The target is an actinomycete protein of the polyketide cyclase/dehydrase and lipid transport family, and the sequence used here may represent a single domain of it. Its binding site combines a helical face (V121, T124, M125, A127, T128, R130, A131, I132, Q135 and E138) with loops at T32–M33 and E84–V89 and a strand-loop-strand segment running from L56 to A63.

Target sequence: MSLAYVSTIIESDVDTVWSVIGDFHGLPAWVTMVRSNTPENGAGPGAVGSVRNLTLEPGGGTARERLVRYDAPARSYSYDFADEIPFPVSTYRGTIRVLPVTDSNTTFLEWYGEFDCEPAVLETMTATFRAIYSQFIEDLRQHLKGRDLAVPQA

The starting binder is a helical miniprotein of 91 residues: MEEELKELEKQIKSLIKEFKEKLKENDSPVAKELLKILDKFENGESDIEEAFEDLLEIPFADIEDKNIRKYMFSLQRLMTKYIRLKAKINQ

Co-folded model of the target and the binder:
């Protein structure tokens, strides 16, 4: 089992961050690579067993990801793929978690993937998953900036 | 099935055409290397499996442009789906 791990500080309070990322079916609102989501087998934000059937950009491809663990008090969830994994890996489980950084009222965010693959692609796949998580985190930052704009003035 | 495989191939070819246009706007060494791989595929000198292997050898850390990364993610997904489905059909 190999690990691709990213962590960072998000300059927003944990409840604001969780209100965005804690909706398993909410990716289209903040992830630029996701054009749309069609929920399957449940549509609630933490509906374990539900599938997010994503249409992606660029290219118009699809990905079906299944919610396998949701813990709202811990502000964490885990997911896998409902179909064959669209990466050269044999297993995959993704996990995202946010924690409050109380002295600054900011958020510690971690996102990681646990996977198996042939040794020949291990370095490339580790770097690929880290890059995906980092891109989504940057999308989150941009989305939160848009929400912080309340009135157009200095 | 074989209809799905043909649709995946069409999606991959369309994405490669679009990606090449993006790569031509970038003057980095990695963009030039990617262009060579994709040209080889479009010229018929490699198939999808061979192009996939060539793309996997590009260090992802060398790709700093976020838009180029998005195309690489999409190509990797579509090519993986194609290769897996083709293997199933050939069982």
């Amino acid at each position: 089992m190999s690990l691709a791990y990213v962590s960072t500080i998000i300059e927003s309070d944990v409840d604001t961050v969780w209100s965005v990322i804690g909706d398993f079916h909410g990716l289209p609102a903040w992830v630029t690579m996701v054009r749309s989501n069609t929920p399957e087998n449940g549509a609630g934000p933490g509906a374990v067993g539900s599938v997010r059937n994503l249409t992606l950009e660029p290219g118009g491809g699809t990905a079906r990801e299944r919610l396998v663990r949701y813990d709202a008090p811990a502000r964490s969830y885990s997911y896998d793929f409902a179909d064959e994994i669209p990466f050269p890996v044999s297993t995959y489980r993704g996990t995202i978690r946010v924690l409050p950084v109380t002295d600054s009222n900011t958020t510690f965010l971690e996102w990681y993937g646990e996977f198996d693959c042939e040794p020949a692609v291990l370095e490339t796949m580790t770097a690929t998953f880290r890059a995906i998580y980092s891109q989504f985190i940057e999308d989150l930052r941009q989305h939160l900036k848009g929400r912080d704009l309340a009135v157009p003035q200095a | 099935m074989e209809e799905e495989l043909k649709e995946l191939e069409k999606q991959i070819k369309s994405l490669i055409k679009e990606f090449k246009e993006k790569l031509k706007e970038n003057d980095s060494p990695v963009a030039k290397e990617l262009l060579k791989i994709l040209d080889k595929f479009e010229n018929g000198e490699s198939d999808i499996e061979e192009a996939f292997e060539d793309l996997l050898e590009i260090p992802f850390a060398d790709i700093e442009d976020k838009n180029i990364r998005k195309y690489m993610f999409s190509l990797q997904r579509l090519m993986t789906k194609y290769i897996r489905l083709k293997a199933k059909i050939n069982q």

All structures and binding outcomes described here are computed, and none is measured. Each variant is built on the best design so far and compared with it. Mutations always refer to the binder.

## Variant 1: Q76->R + R84->P

Both positions lie in the binder's fourth helix. Q76 packs against target F87, P88 and M125, while R84 rests on target E84 and hydrogen bonds to the backbone of I85, F87 and V89. Together, the mutations greatly worsen predicted binding, and the starting design is kept.

No reliable bound arrangement emerges, so new contacts cannot be assigned. Proline cannot supply arginine's hydrogen bonds and tends to disrupt helices, while R76 would bring a charge to a nonpolar patch. Either could be responsible.

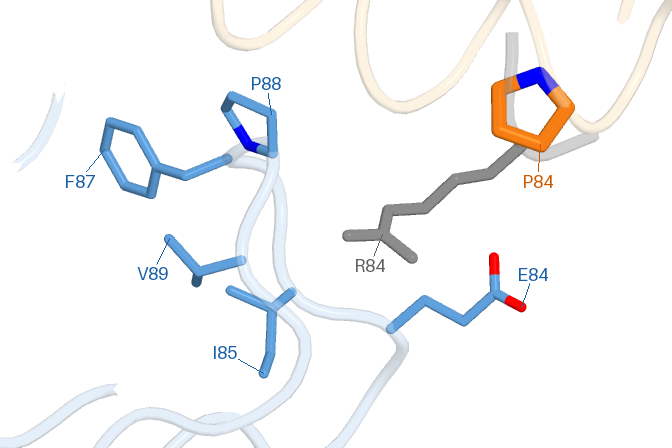
R84->P, with the variant superimposed on the earlier design's pose, is shown by target E84, I85 and F87–V89, with the old side chain gray, the new one orange and target residues blue. These views use one predicted model apiece and draw its polar contacts as dashes; some don't hold up in repeat predictions, and the text doesn't count them.

## Variant 2: L56->N

Binder L56, in the third helix, makes a backbone hydrogen bond to target T124. The L56->N form is predicted to grip the target far less tightly and is discarded.

The complex has no dependable modelled geometry. Asparagine could offer the same backbone bond, so the loss probably lies in the side chain: a small polar group may fail to provide the hydrophobic packing that holds this part of the binder in place.

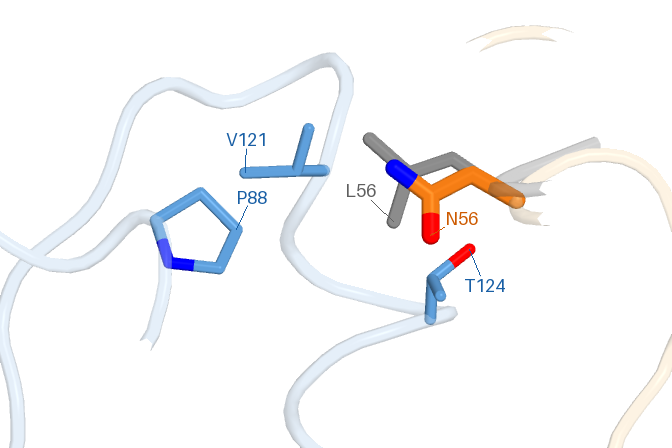
L56->N is shown near target P88, V121 and T124.

## Variant 3: A61->D

A61 sits in the loop between the binder's third and fourth helices and has no persistent contact with the target. Predicted affinity is higher with A61->D, and this becomes the best design so far.

D61 only grazes target A127, which does little to explain the gain. One possibility is that a short polar side chain suits the loop's conformation or its exposure to water.

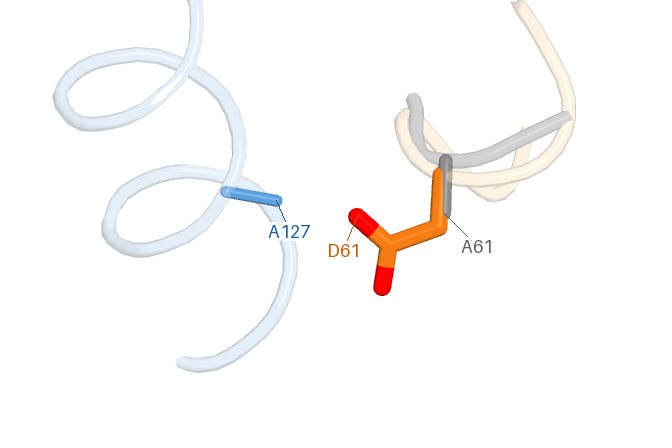
A61->D is shown beside target A127.

## Variant 4: K66->V + R84->I

In the fourth helix, K66 packs against target Q135, and R84 bonds to the backbone of the target's E84–V89 loop. This variant binds much worse in the prediction and is not retained.

V66 makes only marginal contact with Q135. I84 still lies against target E84, but its hydrocarbon side chain cannot donate hydrogen bonds. Losing those bonds is a plausible cause, although the mutation at position 66 may contribute.

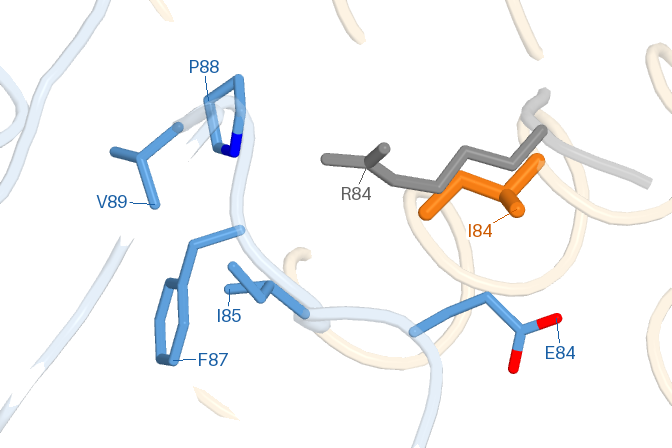
R84->I is shown with target E84, I85, F87, P88 and V89.

## Variant 5: F52->Y + R77->M

F52, in the third helix, rests on target P88. R77, in the fourth, packs against target L56, P86 and F87. The pair improves predicted binding, and both mutations are carried forward.

Y52 keeps the contact with P88, while M77 keeps arginine's partners and adds target A63. Nearby, binder F73 trades target A131 for F87, and K66 gains a backbone hydrogen bond to target Q135. Methionine plausibly suits these nonpolar surroundings because it offers a long, flexible chain without burying a charge. Its share of the gain cannot be separated from that of Y52.

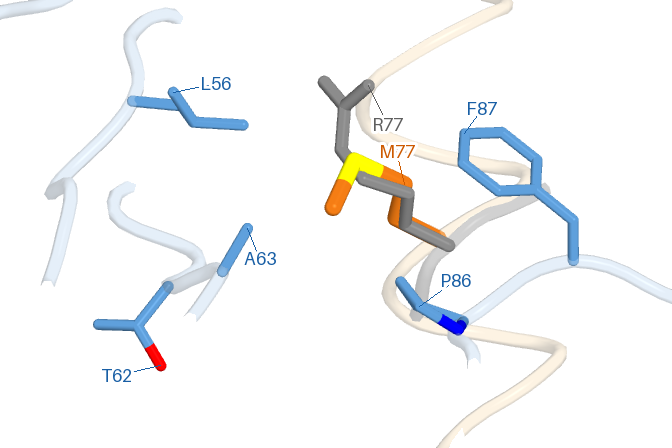
R77->M is shown among target L56, T62, A63, P86 and F87.

## Variant 6: S74->A

S74, in the fourth helix, packs on target P58 and hydrogen bonds to its backbone. The alanine form is expected to hold the target about as tightly, so S74 stays.

A74 keeps the packing without the hydrogen bond. The bond from binder K66 to target Q135 and the contact of M77 with target A63 also disappear. The serine bond thus seems dispensable, perhaps because alanine's preference for helices offsets its loss.

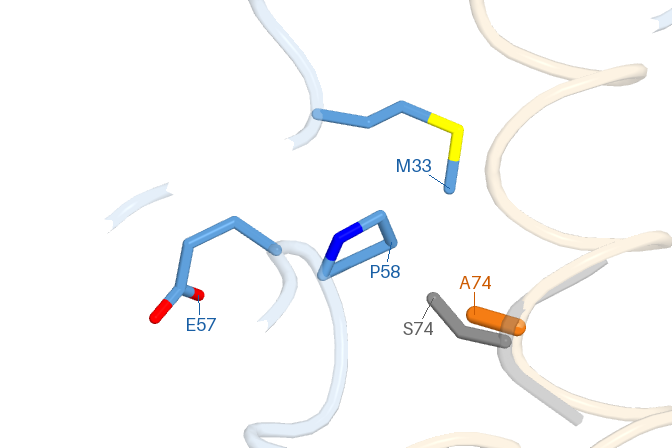
S74->A is shown near target M33, E57 and P58.

## Variant 7: F73->I + Q76->M

These residues are a turn apart in the fourth helix. F73 contacts target M33, F87 and I132, and Q76 contacts F87 and M125. Computed affinity rises, making this variant the best design so far.

I73 retains M33 and I132 but gives up F87. M76 packs against F87, P88, M125 and T128, spanning the target's loop and helical face. The K66 bond to Q135 and the M77 contact with A63 are lost. Replacing an amide with a hydrophobic chain likely suits this patch, and the smaller I73 may leave room for it, but neither mutation is tested alone.

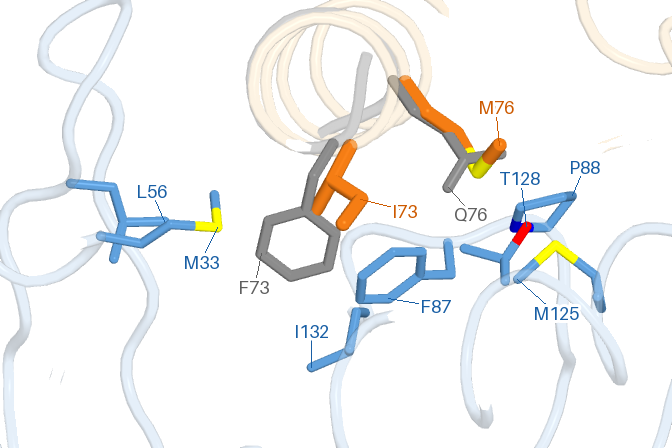
F73->I + Q76->M is shown with target M33, L56, F87, P88, M125, T128 and I132.

## Variant 8: Y71->L

Y71, in the fourth helix, lies against target P58. Predicted binding is essentially unchanged by leucine, and the mutation is not adopted.

L71 touches the same proline, which suggests that this contact does not require an aromatic ring.

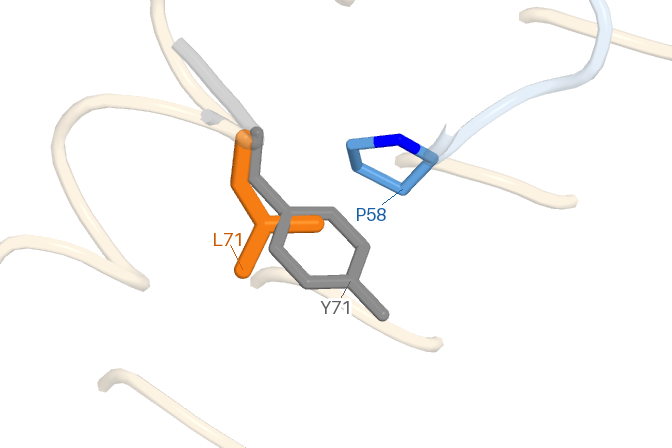
Y71->L is shown against target P58.

## Variant 9: S74->M + R84->K

S74 packs on and bonds to target P58, while R84 contacts target E84 and the backbone of I85, F87 and V89. Turning to the outcome, modelled affinity is similar, and the best design so far stands.

K84 reproduces arginine's contacts, as might be expected of another long, positively charged hydrogen bond donor. M74 loses the serine bond but packs against target M33, L56, E57 and P58. Meanwhile binder I73 loses M33 and M76 loses P88, so packing may be redistributed more than improved.

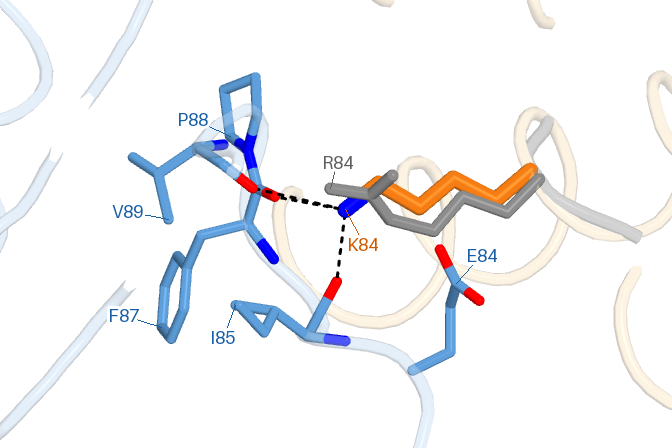
R84->K is shown beside target E84, I85, F87, P88 and V89.

## Variant 10: L15->M + T80->S

L15, in the first helix, packs against target P58 and G59. T80, in the fourth, packs against target P86 and F87. This form is predicted to hold the target much more weakly and is dropped.

M15 reaches only P58. S80 keeps threonine's partners and adds a hydrogen bond to the F87 backbone, yet binder M76 loses F87 and P88, and K70 loses target Q135. Threonine's methyl group may support the surrounding packing, or leucine may brace the binder better than methionine. The pairing leaves this unresolved.

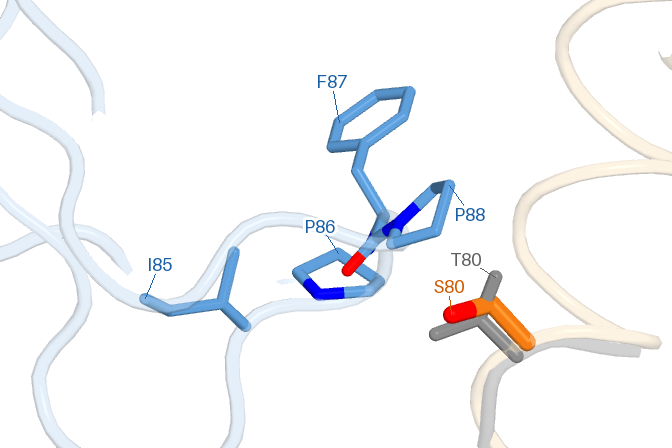
T80->S is shown by target I85, P86, F87 and P88.

## Variant 11: D61->N + L78->V

Loop residue D61 lightly touches target A127 and R130, and L78 in the fourth helix brushes target G59 and G61. Predicted affinity is comparable, so neither mutation is kept.

N61 still grazes A127, V78 has no lasting target contact, and binder L15 loses G59. The tolerance of neutral asparagine argues against attraction to R130 as the source of the earlier gain from D61. A small polar residue may be sufficient.

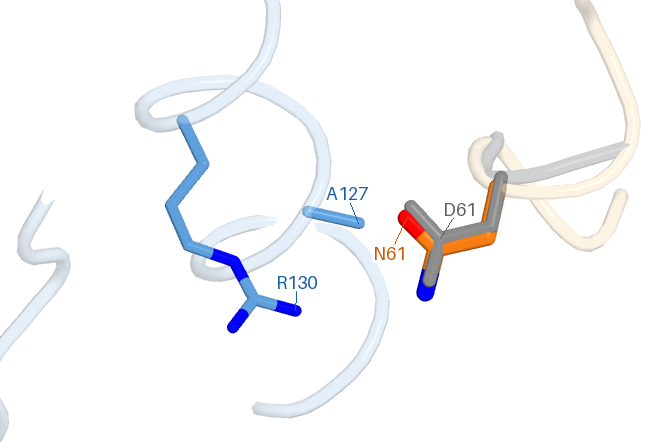
D61->N is shown near target A127 and R130.

## Variant 12: Q11->M + P59->N

Q11, in the first helix, skims target G59, G60 and G61. P59, in the loop after the third helix, makes no stable target contact. The variant binds about as well in the prediction and is set aside.

M11 packs on G60 and N59 just reaches target A127, while binder L56 and M76 both lose target P88. Small gains at the rim may balance losses nearer the center.

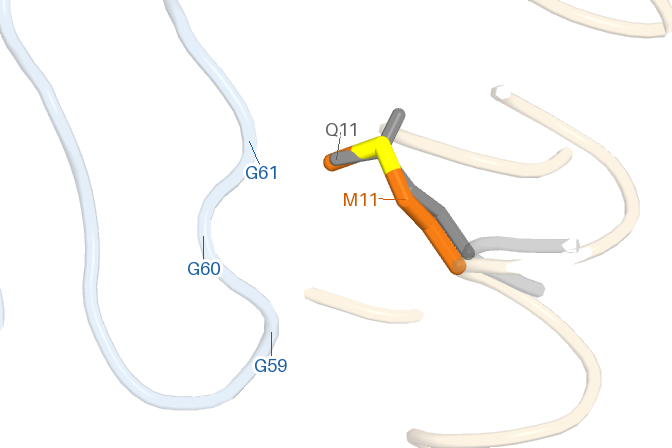
Q11->M is shown alongside target G59, G60 and G61.

## Variant 13: S74->I

S74 again starts with its packing and hydrogen bond at target P58. Isoleucine leaves predicted binding about where it was, and serine is retained.

I74 exchanges the bond for wider packing against target M33, L56 and P58, and binder L15 loses G59. Taken with the alanine and methionine variants, this suggests that position 74 accepts a range of sizes without rewarding extra bulk.

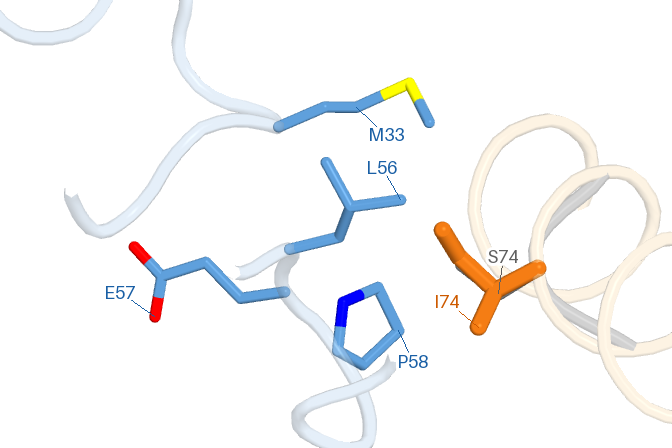
S74->I is shown with target M33, L56, E57 and P58.

## Variant 14: I68->V + R84->K

I68, in the fourth helix, makes no regular contact with the target, whereas R84 bonds to the target's E84–V89 loop. The mutant's predicted grip is much the same, and the best design so far is unchanged.

V68 also stays clear of the target. K84 again keeps the contact with E84 and the backbone bonds to I85, F87 and V89, supporting the inference that lysine can stand in for arginine.

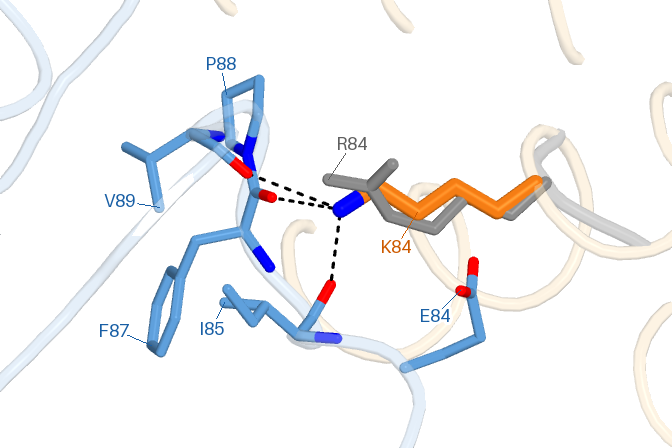
R84->K is shown against target E84, I85, F87, P88 and V89.

## Variant 15: S14->N + K81->L

S14, in the first helix, has no sustained target contact. K81, in the fourth, hydrogen bonds to the side chain and backbone of target T62 and packs on P86. Computed affinity is similar, and the mutations are not carried forward.

N14 remains out of contact. L81 keeps P86 but loses the bonds to T62, while binder R84 gains a salt bridge with target E84. Either the T62 bonds contribute little, or the salt bridge compensates.

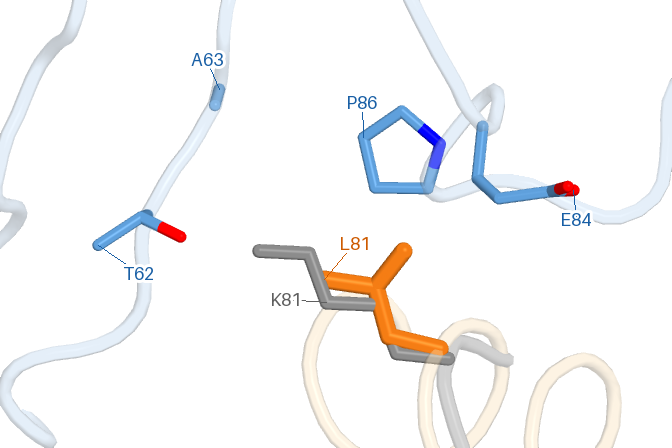
K81->L is shown among target T62, A63, E84 and P86.

## Variant 16: K70->R + Y71->E

In the fourth helix, K70 hydrogen bonds to target T32 and packs against M33 and Q135, while Y71 rests on target P58. This variant is predicted to bind about equally well and is not adopted.

R70 keeps only M33, and E71 still packs on P58. Tolerance of a lost bond and a new negative charge suggests that these positions are partly exposed and undemanding.

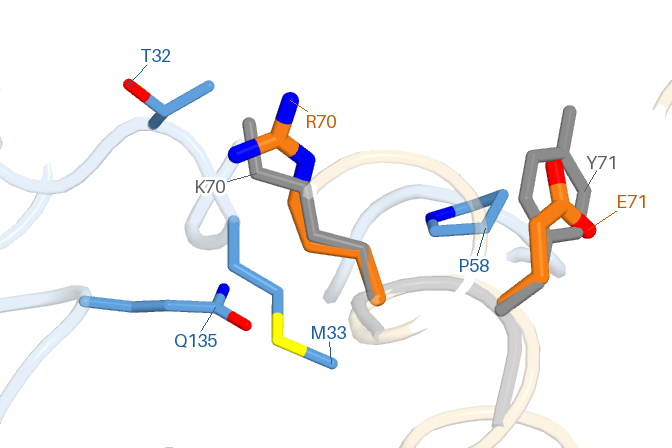
K70->R + Y71->E is shown with target T32, M33, P58 and Q135.

## Variant 17: L78->Y + R84->G

L78 makes glancing contact with target G59 and G61, and R84 bonds to the backbone of target I85, F87 and V89. The combination sharply worsens predicted binding and is discarded.

Y78 packs on both glycines and hydrogen bonds to their backbone. However, G84 has no lasting contact, binder L15 loses G59, and K81 loses a bond to T62. Glycine removes the loop-binding side chain and may weaken the helix, which probably outweighs the new contacts, though a penalty from the bulky tyrosine cannot be excluded.

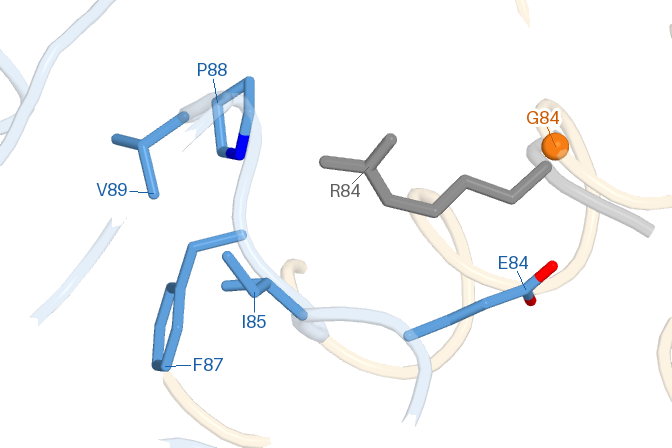
R84->G is shown by target E84, I85, F87, P88 and V89.

## The final design

The best design overall is variant 7, which carries F52->Y + A61->D + F73->I + Q76->M + R77->M. It is predicted to bind far better than the starting design, with a confidently modelled interface.

Final sequence: MEEELKELEKQIKSLIKEFKEKLKENDSPVAKELLKILDKFENGESDIEEAYEDLLEIPFDDIEDKNIRKYMISLMMLMTKYIRLKAKINQ

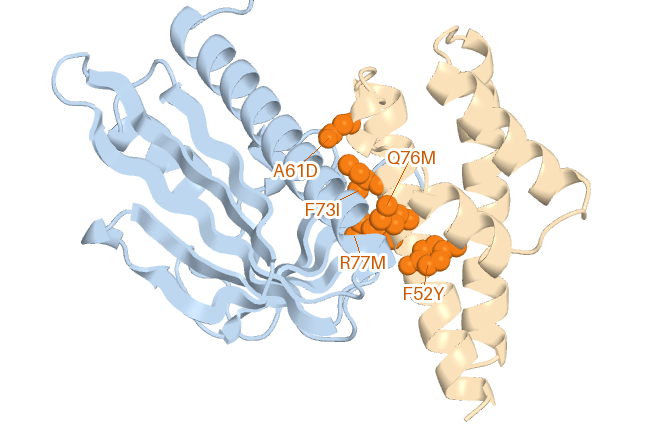
The whole final complex is shown with the target pale blue, the binder pale orange and side chains that differ from the start as orange spheres.

## What the target favors

The predictions favor a hydrophobic face on the binder's fourth helix. I73 meets target M33 and I132, M76 meets F87, P88, M125 and T128, and M77 meets L56, P86 and F87. Binder Y52 and L56 add packing on target P88, and F60 covers target A127, T128 and A131.

Next to this face, the predictions favor arginine or lysine at binder position 84, donating hydrogen bonds to the backbone of target I85, F87 and V89. Every variant lacking such a residue fares far worse, although each also carries another mutation. A small polar residue is favored at loop position 61. Positions 70, 71, 74 and 81 tolerate the substitutions tried, even where hydrogen bonds are lost.

The changes to avoid, by these predictions, are asparagine at binder position 56, proline, isoleucine or glycine at 84, and the combination L15->M + T80->S. Extra contacts at the rim bring no clear predicted benefit, so the central packing and the bonds to the target's E84–V89 loop take priority.